Engineer: The target is an HNH endonuclease signature motif containing protein from Streptomyces.

Target sequence: MAVYDLRVFDRMTKLFREAPCLAKGLSLPCWQWTGTINRGGYGRISIKFDDGWRPCSVHRVAYQIFIGPIPDGLELDHLCRVRHCCNPWHLEPVTKTVNIRRGLVPITFGSWWRDRTHCVNGHEYTPDTTRWTPDGKRKCRPCERIHNRASRARHKSR

Starting minibinder: MVEVDFNSGDPKERAKKVLEMIEKDPKLKEEAKVARKKWERLKDGAPDSIFNMFAYLLVKILNQ

In silico complex, binder last:
């Protein structure tokens, strides 16, 4: 199992490129697939199963490797609105009905094109002021420093 | 359990450290061989995001 995940990871890293993510609230870059794209705009990768090779959705494969099983009956929604993105932290399991409704909203007209260059308290996001969580959330270090000073005695990192 | 601080240090060095931990675990011999081979391909040219992704996968392996 772990050897299989390492082999799939290796193949994936040859076939995506980082791109800036324009969606509000997502901090990690998109991993835009450069391999085969299906008719729906989703990336495809062939995966070896016990009974042969089958084409799979690259975002589903990435989610399963890094996050875990996809709940039965759910599909993965691209929170970044980029259908060929395979960054699993940009994916949310949702019902098929929700996924179809979300996919009909034009990305180019959303307010998230104006992603903030500054936090809510006015601190600029730079490499030095930005912390990234493993799940891809962007944190403002100056804000964290202020909050940690105020609550230092009781707060512990998990 | 091994935790990785994705906010400190060089992502490449972080991935190398976790790889070395896997290589020391006798229960992970096959994983170590495959992971080392992938490391050799990545070490001289991969971007930081790839090293972070690799380290995350290696931490999952180490903690199983």
């Amino acid at each position: 199992m772990a050897v299989y995940d390492l082999r799939v990871f290796d193949r994936m890293t040859k076939l995506f490129r980082e791109a800036p993510c324009l969606a509000k609230g997502l901090s990690l870059p998109c991993w835009q697939w450069t391999g085969t794209i299906n008719r729906g705009g989703y990336g495809r990768i062939s995966i070896k199963f016990d009974d042969g090779w089958r084409p799979c959705s690259v975002h589903r494969v990435a989610y399963q490797i890094f996050i875990g099983p996809i709940p039965d009956g759910l599909e993965l929604d691209h929170l970044c609105r980029v259908r060929h993105c395979c960054n699993p932290w940009h994916l949310e399991p949702v019902t098929k009905t929700v996924n179809i409704r979300r996919g009909l909203v034009p990305i180019t007209f959303g307010s998230w094109w104006r992603d903030r260059t500054h936090c809510v308290n006015g601190h600029e996001y730079t490499p030095d002021t930005t912390r990234w969580t493993p799940d891809g959330k962007r944190k403002c270090r100056p804000c964290e420093r202020i909050h940690n000073r105020a609550s230092r005695a009781r707060h512990k990192s998990r | 359990m091994v935790e990785v601080d994705f906010n400190s240090g060089d992502p490449k060095e972080r991935a190398k450290k976790v790889l070395e931990m896997i290589e020391k675990d006798p229960k992970l011999k096959e994983e170590a061989k495959v992971a080392r081979k992938k490391w050799e391909r990545l070490k001289d040219g991969a971007p930081d995001s790839i090293f972070n992704m690799f380290a995350y996968l290696l931490v999952k392996i180490l903690n199983q």

Every structure and binding outcome here comes from prediction, and none is measured.

The first candidate changes the binder by F54→W + L57→F. How does it fare?

Analyst: It is inferior to the start by the score. Both mutations enlarge hydrophobic side chains in the binder's third helix. Neither design docks convincingly, so there are no reliable contacts to explain the drop.

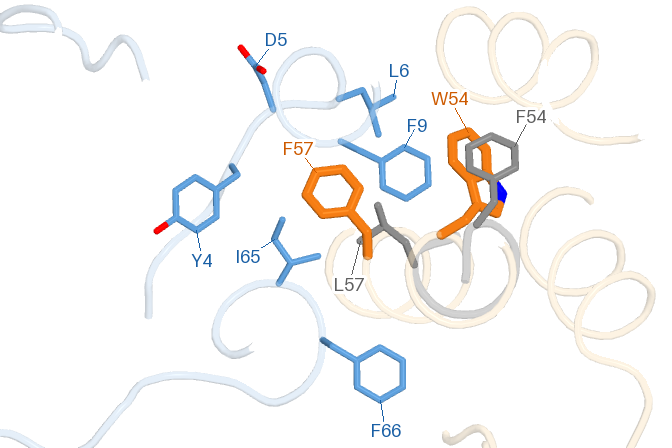
Binder mutations F54→W + L57→F near target L6, F9 and F66, with old side chains gray, new ones orange and target residues blue. The close-ups each come from a single predicted structure, whose polar contacts are dashed; the text goes by what most predictions agree on, which may be fewer bonds.

Engineer: What about E3→H + N52→D?

Analyst: The score is essentially unchanged, and the start remains the running best. An acid leaves the binder's opening loop and another appears in its third helix, with the binding mode still unresolved.

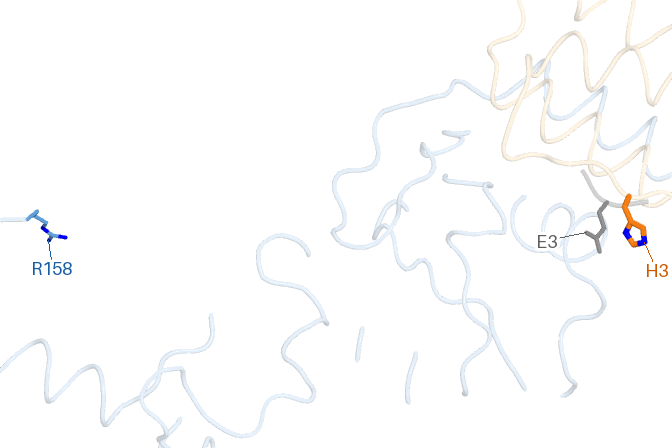
Binder E3→H with target R158.

Engineer: And E3→H + I50→V + M53→Q?

Analyst: The calculation disfavors it. Alongside the loop change, the third helix gets a shorter hydrophobic residue and a polar amide, but no dependable pose shows what they touch.

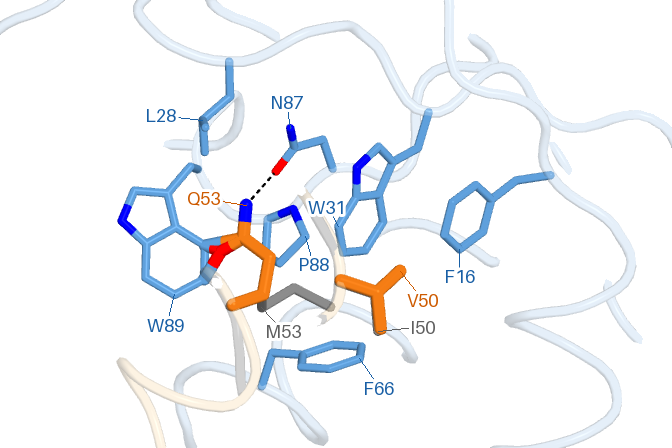
Binder I50→V + M53→Q with target F16, W31, F66 and W89.

Engineer: How does M21→Q + N52→Q compare?

Analyst: It scores about level with the start. Glutamines in the first and third helices leave the binder's placement uncertain.

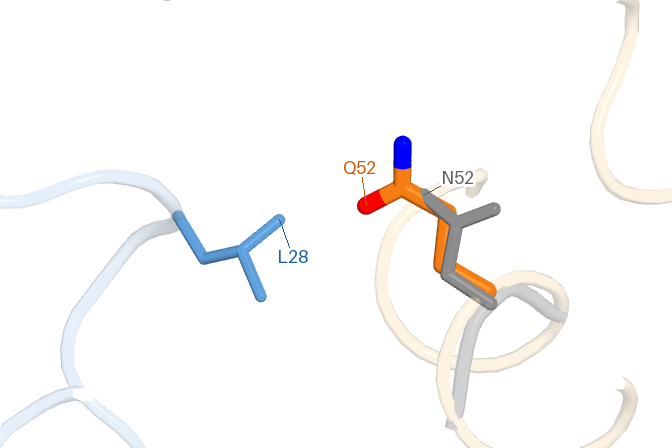
Binder N52→Q with target L28.

Engineer: Next is N7→S + M53→W.

Analyst: That is computed to be unfavorable. A loop residue shrinks and a flexible methionine in the third helix becomes a bulky aromatic, again without a credible interface.

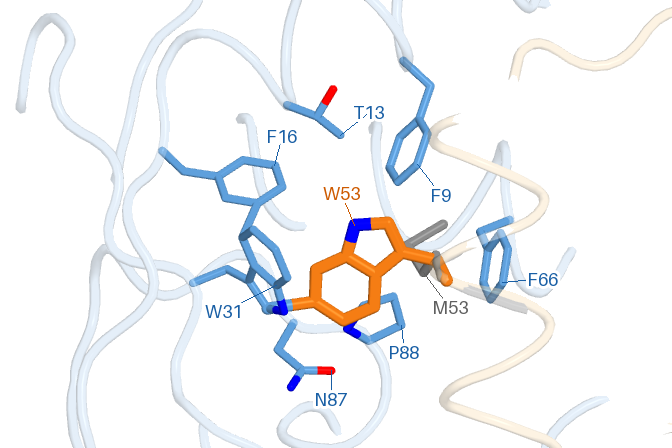
Binder M53→W with target F9, F16, W31 and F66.

Engineer: What does I50→V + N52→D + M53→Q do?

Analyst: It is inferior by the score. Both candidates pairing V50 with Q53 in the binder fall below the start, though without a trustworthy pose the cause is unknown.

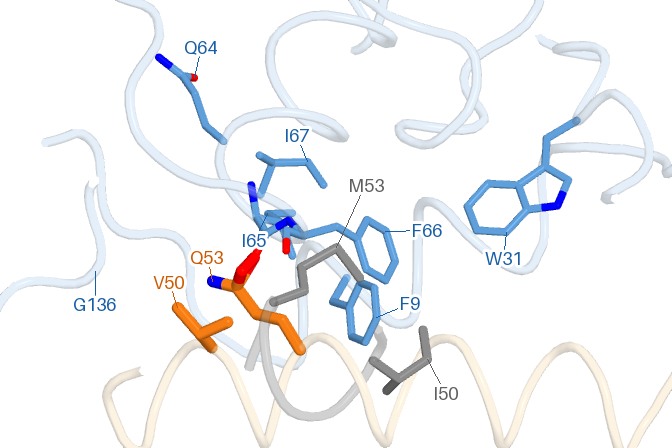
Binder I50→V + M53→Q with target F9, W31, I65 and F66.

Engineer: And E31→Q + L58→A?

Analyst: This pair is disfavored by the calculation. The second helix loses a charge and the third loses hydrophobic bulk, while docking stays ambiguous.

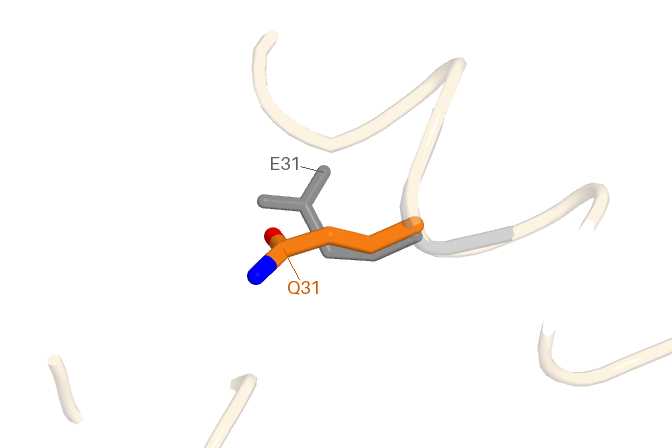
Binder E31→Q, with no target residue close enough to draw.

Engineer: What comes of E30→L + K38→R + F54→E?

Analyst: The combination is computed to be unfavorable. The second helix trades an acid for leucine and keeps a positive charge at 38, while the third trades an aromatic for an acid. No reliable contacts emerge.

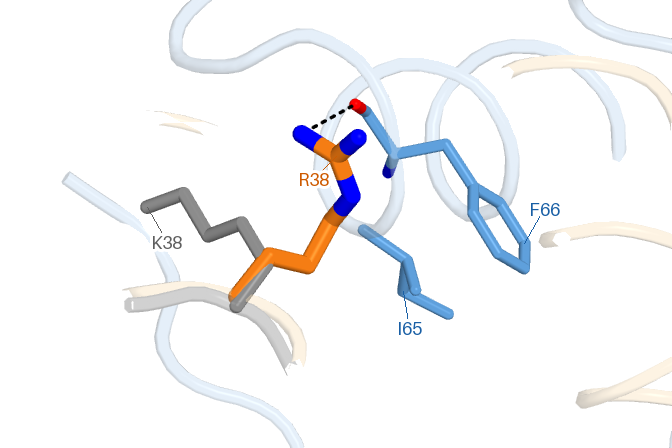
Binder K38→R with target I65 and F66.

Engineer: How about F54→Y + Y56→R + L57→N?

Analyst: By the score, it is inferior. All three make the third helix more polar, but the pose is too uncertain to say whether that is why.

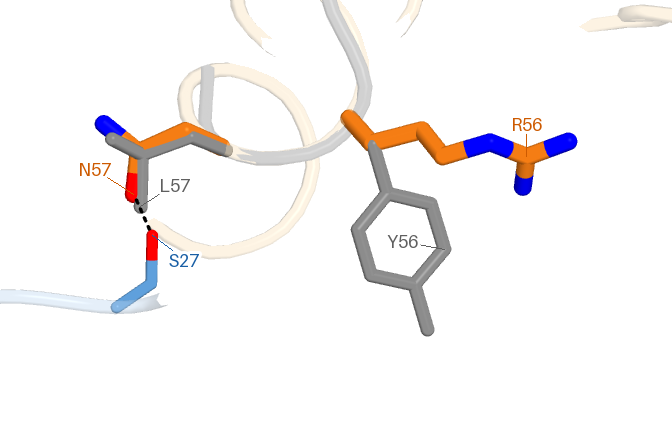
Binder Y56→R + L57→N with target S27.

Engineer: And A35→P + R41→T + I61→K?

Analyst: The calculation disfavors it, leaving the start as the running best. Proline may disrupt the second helix, though that is general chemistry, as there is no settled interface to consult.

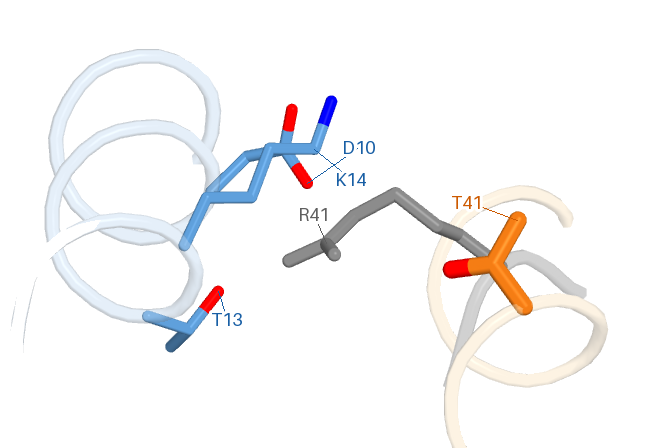
Binder R41→T with target D10, T13 and K14.

Engineer: What happens with K38→M + M53→Q?

Analyst: It is strongly favored by the calculation and becomes the running best. A confident pose appears where there was none. Binder M38, in the second helix, rests against target F9 and D10. Binder Q53, in the third, lies against target F9, W31 and F66 and hydrogen bonds to W89.

Methionine plausibly suits the ring of target F9 better than charged lysine does, while glutamine can both lie along aromatics and form a hydrogen bond. Neither mutation is isolated, and Q53 in other combinations scored below the start, so the credit belongs to the pair.

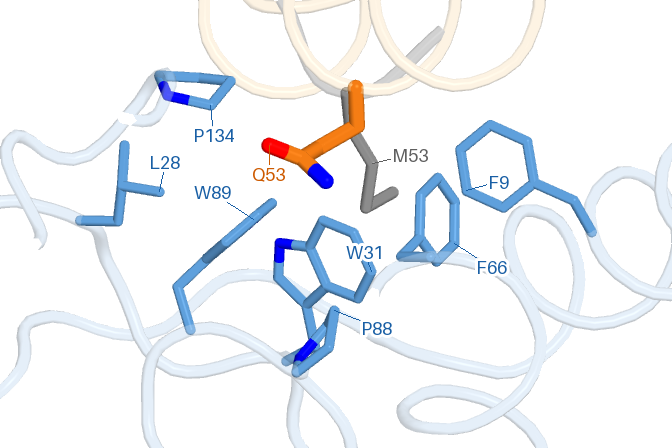
Binder M53→Q with target F9, W31, F66 and W89, the old binder overlaid on the new pose.

Engineer: Building on that, what about F6→M + S49→R + Y56→R?

Analyst: It is far inferior by the score, and the pose shifts. Binder Y56, in the third helix, was nestled against target F66, W89 and P134, whereas arginine finds no stable partner. Binder R49 touches target W89 but gives up the serine's hydrogen bond to E18. In the binder's opening loop, position 6 loses target P134.

Elsewhere, binder M38 gains target L6, but binder Q53 leaves target W31 and binder E31 leaves target A2 and L6. Replacing a ring with a charge beside aromatic residues is one plausible cost among several.

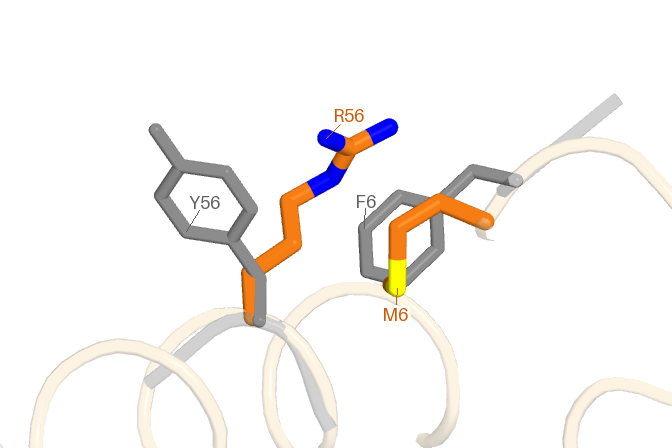
Binder F6→M + Y56→R, with no target residue close enough to draw.

Engineer: And F6→H + V34→Y + P47→S?

Analyst: This set is computed to be favorable and joins M38 and Q53 in the running best. In the binder's second helix, V34 touched target L6 and R7. Tyrosine keeps both and reaches target D10, adding packing and a hydrogen bond. Binder loop residue 47 goes from leaning on target E18 to hydrogen bonding with it, as binder S49 loses its own bond there.

Binder I50 gains target F9 and E18, and binder M38 gains target L6. Binder H6 has no lasting contact, and binder E31 leaves target A2 and L6, so those losses seem affordable. Hydroxyls suit the two target acids and may explain the gain, though no mutation is tested alone.

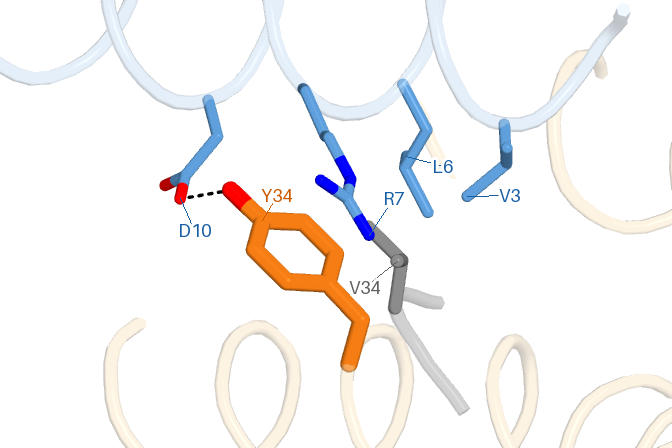
Binder V34→Y with target V3, L6, R7 and D10.

Engineer: From there, how does A35→V + S49→T + L57→V do?

Analyst: The calculation disfavors it heavily. Binder L57, in the third helix, spans target D5, L6, F9, I65 and F66, and the shorter valine misses F9 and I65. The pose shifts, and binder I50 comes away from target F9 and T13. Binder T49 settles against target W31, while position 35 still only grazes target L6. Lost reach at 57 is a likely contributor.

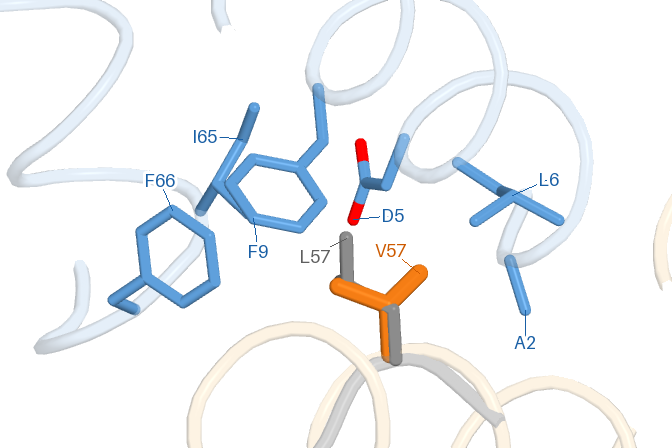
Binder L57→V with target D5, L6, F9, I65 and F66.

Engineer: What about Y34→H + R41→L + I61→L?

Analyst: It is computed to be highly unfavorable, and the binder docks differently. Binder R41, in the second helix, formed a salt bridge with target D10 and hydrogen bonds to that residue's backbone and to T13. Leucine can do neither, and lies against target F9, F16 and W31 instead.

Binder H34 keeps the tyrosine's neighbors but loses the hydrogen bond to target D10. Binder I61, in the third helix, covered target A2, V3 and L6, whereas leucine just brushes L6. Losing the polar anchors on target D10 may be what lets the binder move.

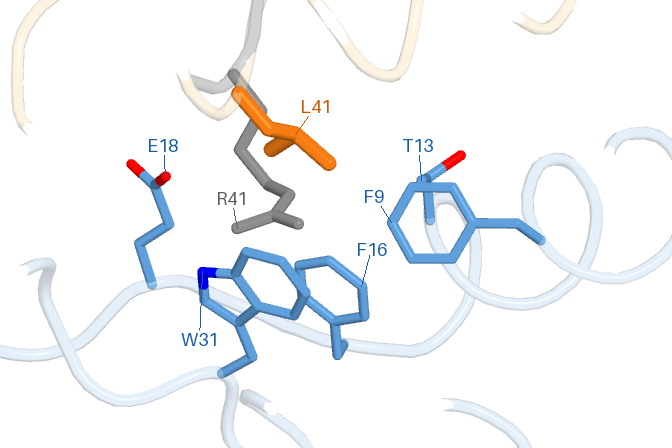
Binder R41→L with target F9, F16 and W31, the old binder overlaid on the new pose.

Engineer: And Y34→E + M38→R?

Analyst: By the score, it is far inferior. Binder E34 forms a salt bridge with target R7 and touches V3, but loses L6 and D10. Binder R38 forms a salt bridge with target D10, but abandons L6 and F9 and sits near the like-charged R7.

New hydrogen bonds from binder S49 to target E18 and from binder K60 to the backbone of target I65 do not rescue it. I infer that exposed charge pairs, which compete with water, cannot repay the lost cover over target L6 and F9.

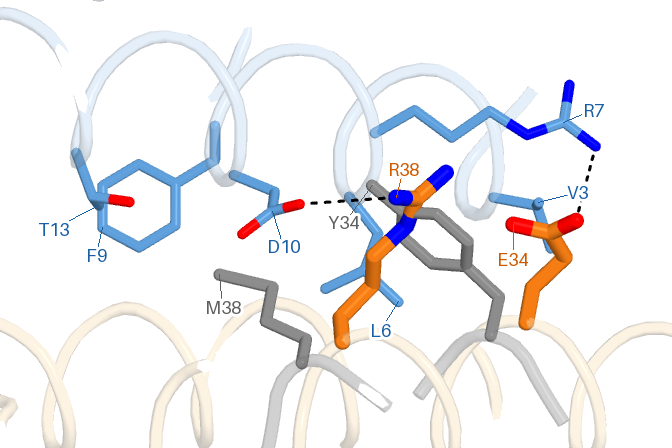
Binder Y34→E + M38→R with target L6, R7, F9 and D10.

Engineer: What does A35→Q + F54→L give?

Analyst: It is strongly disfavored by the calculation, and the pose is no longer dependable. Binder F54 lay against target L6, with binder A35 at that residue's edge. Glutamine might crowd the spot, or leucine might fill it less well than a ring, but these modest contacts do not explain so large a drop.

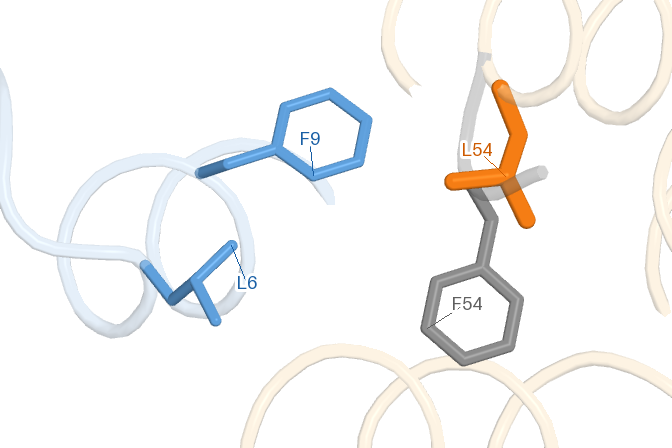
Binder F54→L with target L6 and F9.

Engineer: How about F54→Y + L58→E?

Analyst: The calculation is roughly indifferent, so the running best stands. Binder Y54 meets target L6 as phenylalanine did. Binder L58 only skimmed that leucine, and glutamate makes no persistent contact. Binder Y34 also slips off target L6. The retained ring and the peripheral location of 58 probably make the pair tolerable.

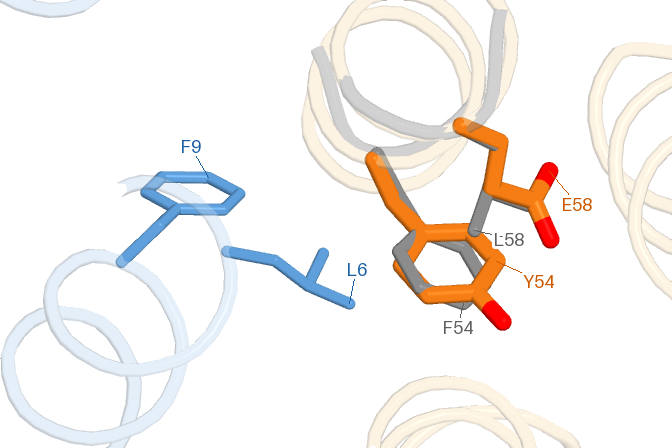
Binder F54→Y + L58→E with target L6 and F9.

Engineer: And L57→V + Q64→W?

Analyst: That is computed to be very unfavorable. The binder's terminal residue moves from grazing target A2 to resting on target M1. Binder V57 again loses target F9 and I65, and binder I50 again loses target F9 and T13. The same losses with different accompanying mutations point to valine being too short here.

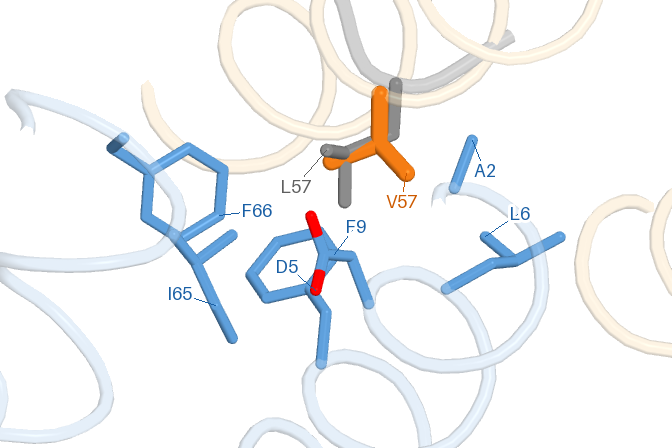
Binder L57→V with target D5, L6, F9, I65 and F66.

Engineer: Which design is best overall?

Analyst: The one carrying F6→H + V34→Y + K38→M + P47→S + M53→Q. It is far superior to the start by the score, with a confidently predicted interface.

Final sequence: MVEVDHNSGDPKERAKKVLEMIEKDPKLKEEAKYARKMWERLKDGASDSIFNQFAYLLVKILNQ

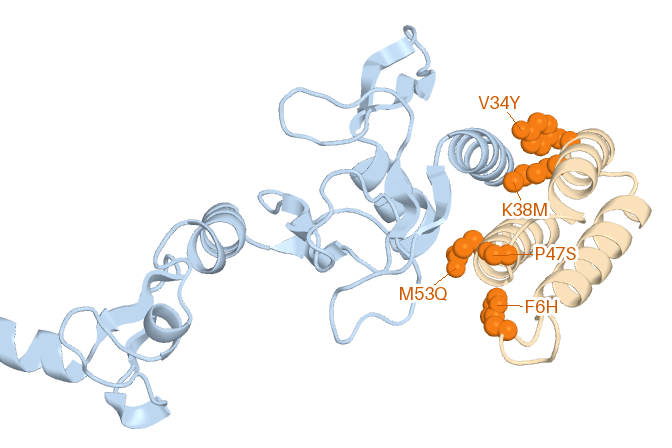
The final complex, with the target pale blue, the binder pale orange and side chains that differ from the start as orange spheres.

Engineer: What does this target want from a binder?

Analyst: The predictions favor covering the hydrophobic surface around target L6, F9, I65 and F66. On the binder, that means leucine's reach at 57, methionine at 38, isoleucines at 50 and 61, and aromatic rings at 54 and 56. Glutamine at 53 lies against target F9, W31 and F66.

Around that patch, they favor matched polar partners: binder Y34 and R41 for target D10, with R41 also bonding to target T13, binder S47 for target E18, and binder K60 for target D5.

They disfavor shortening binder L57, trading the packing at 34, 38 or 56 for charges, and removing the hydrogen bonds to target D10. Since mutations always come in groups, each single-position preference remains an inference.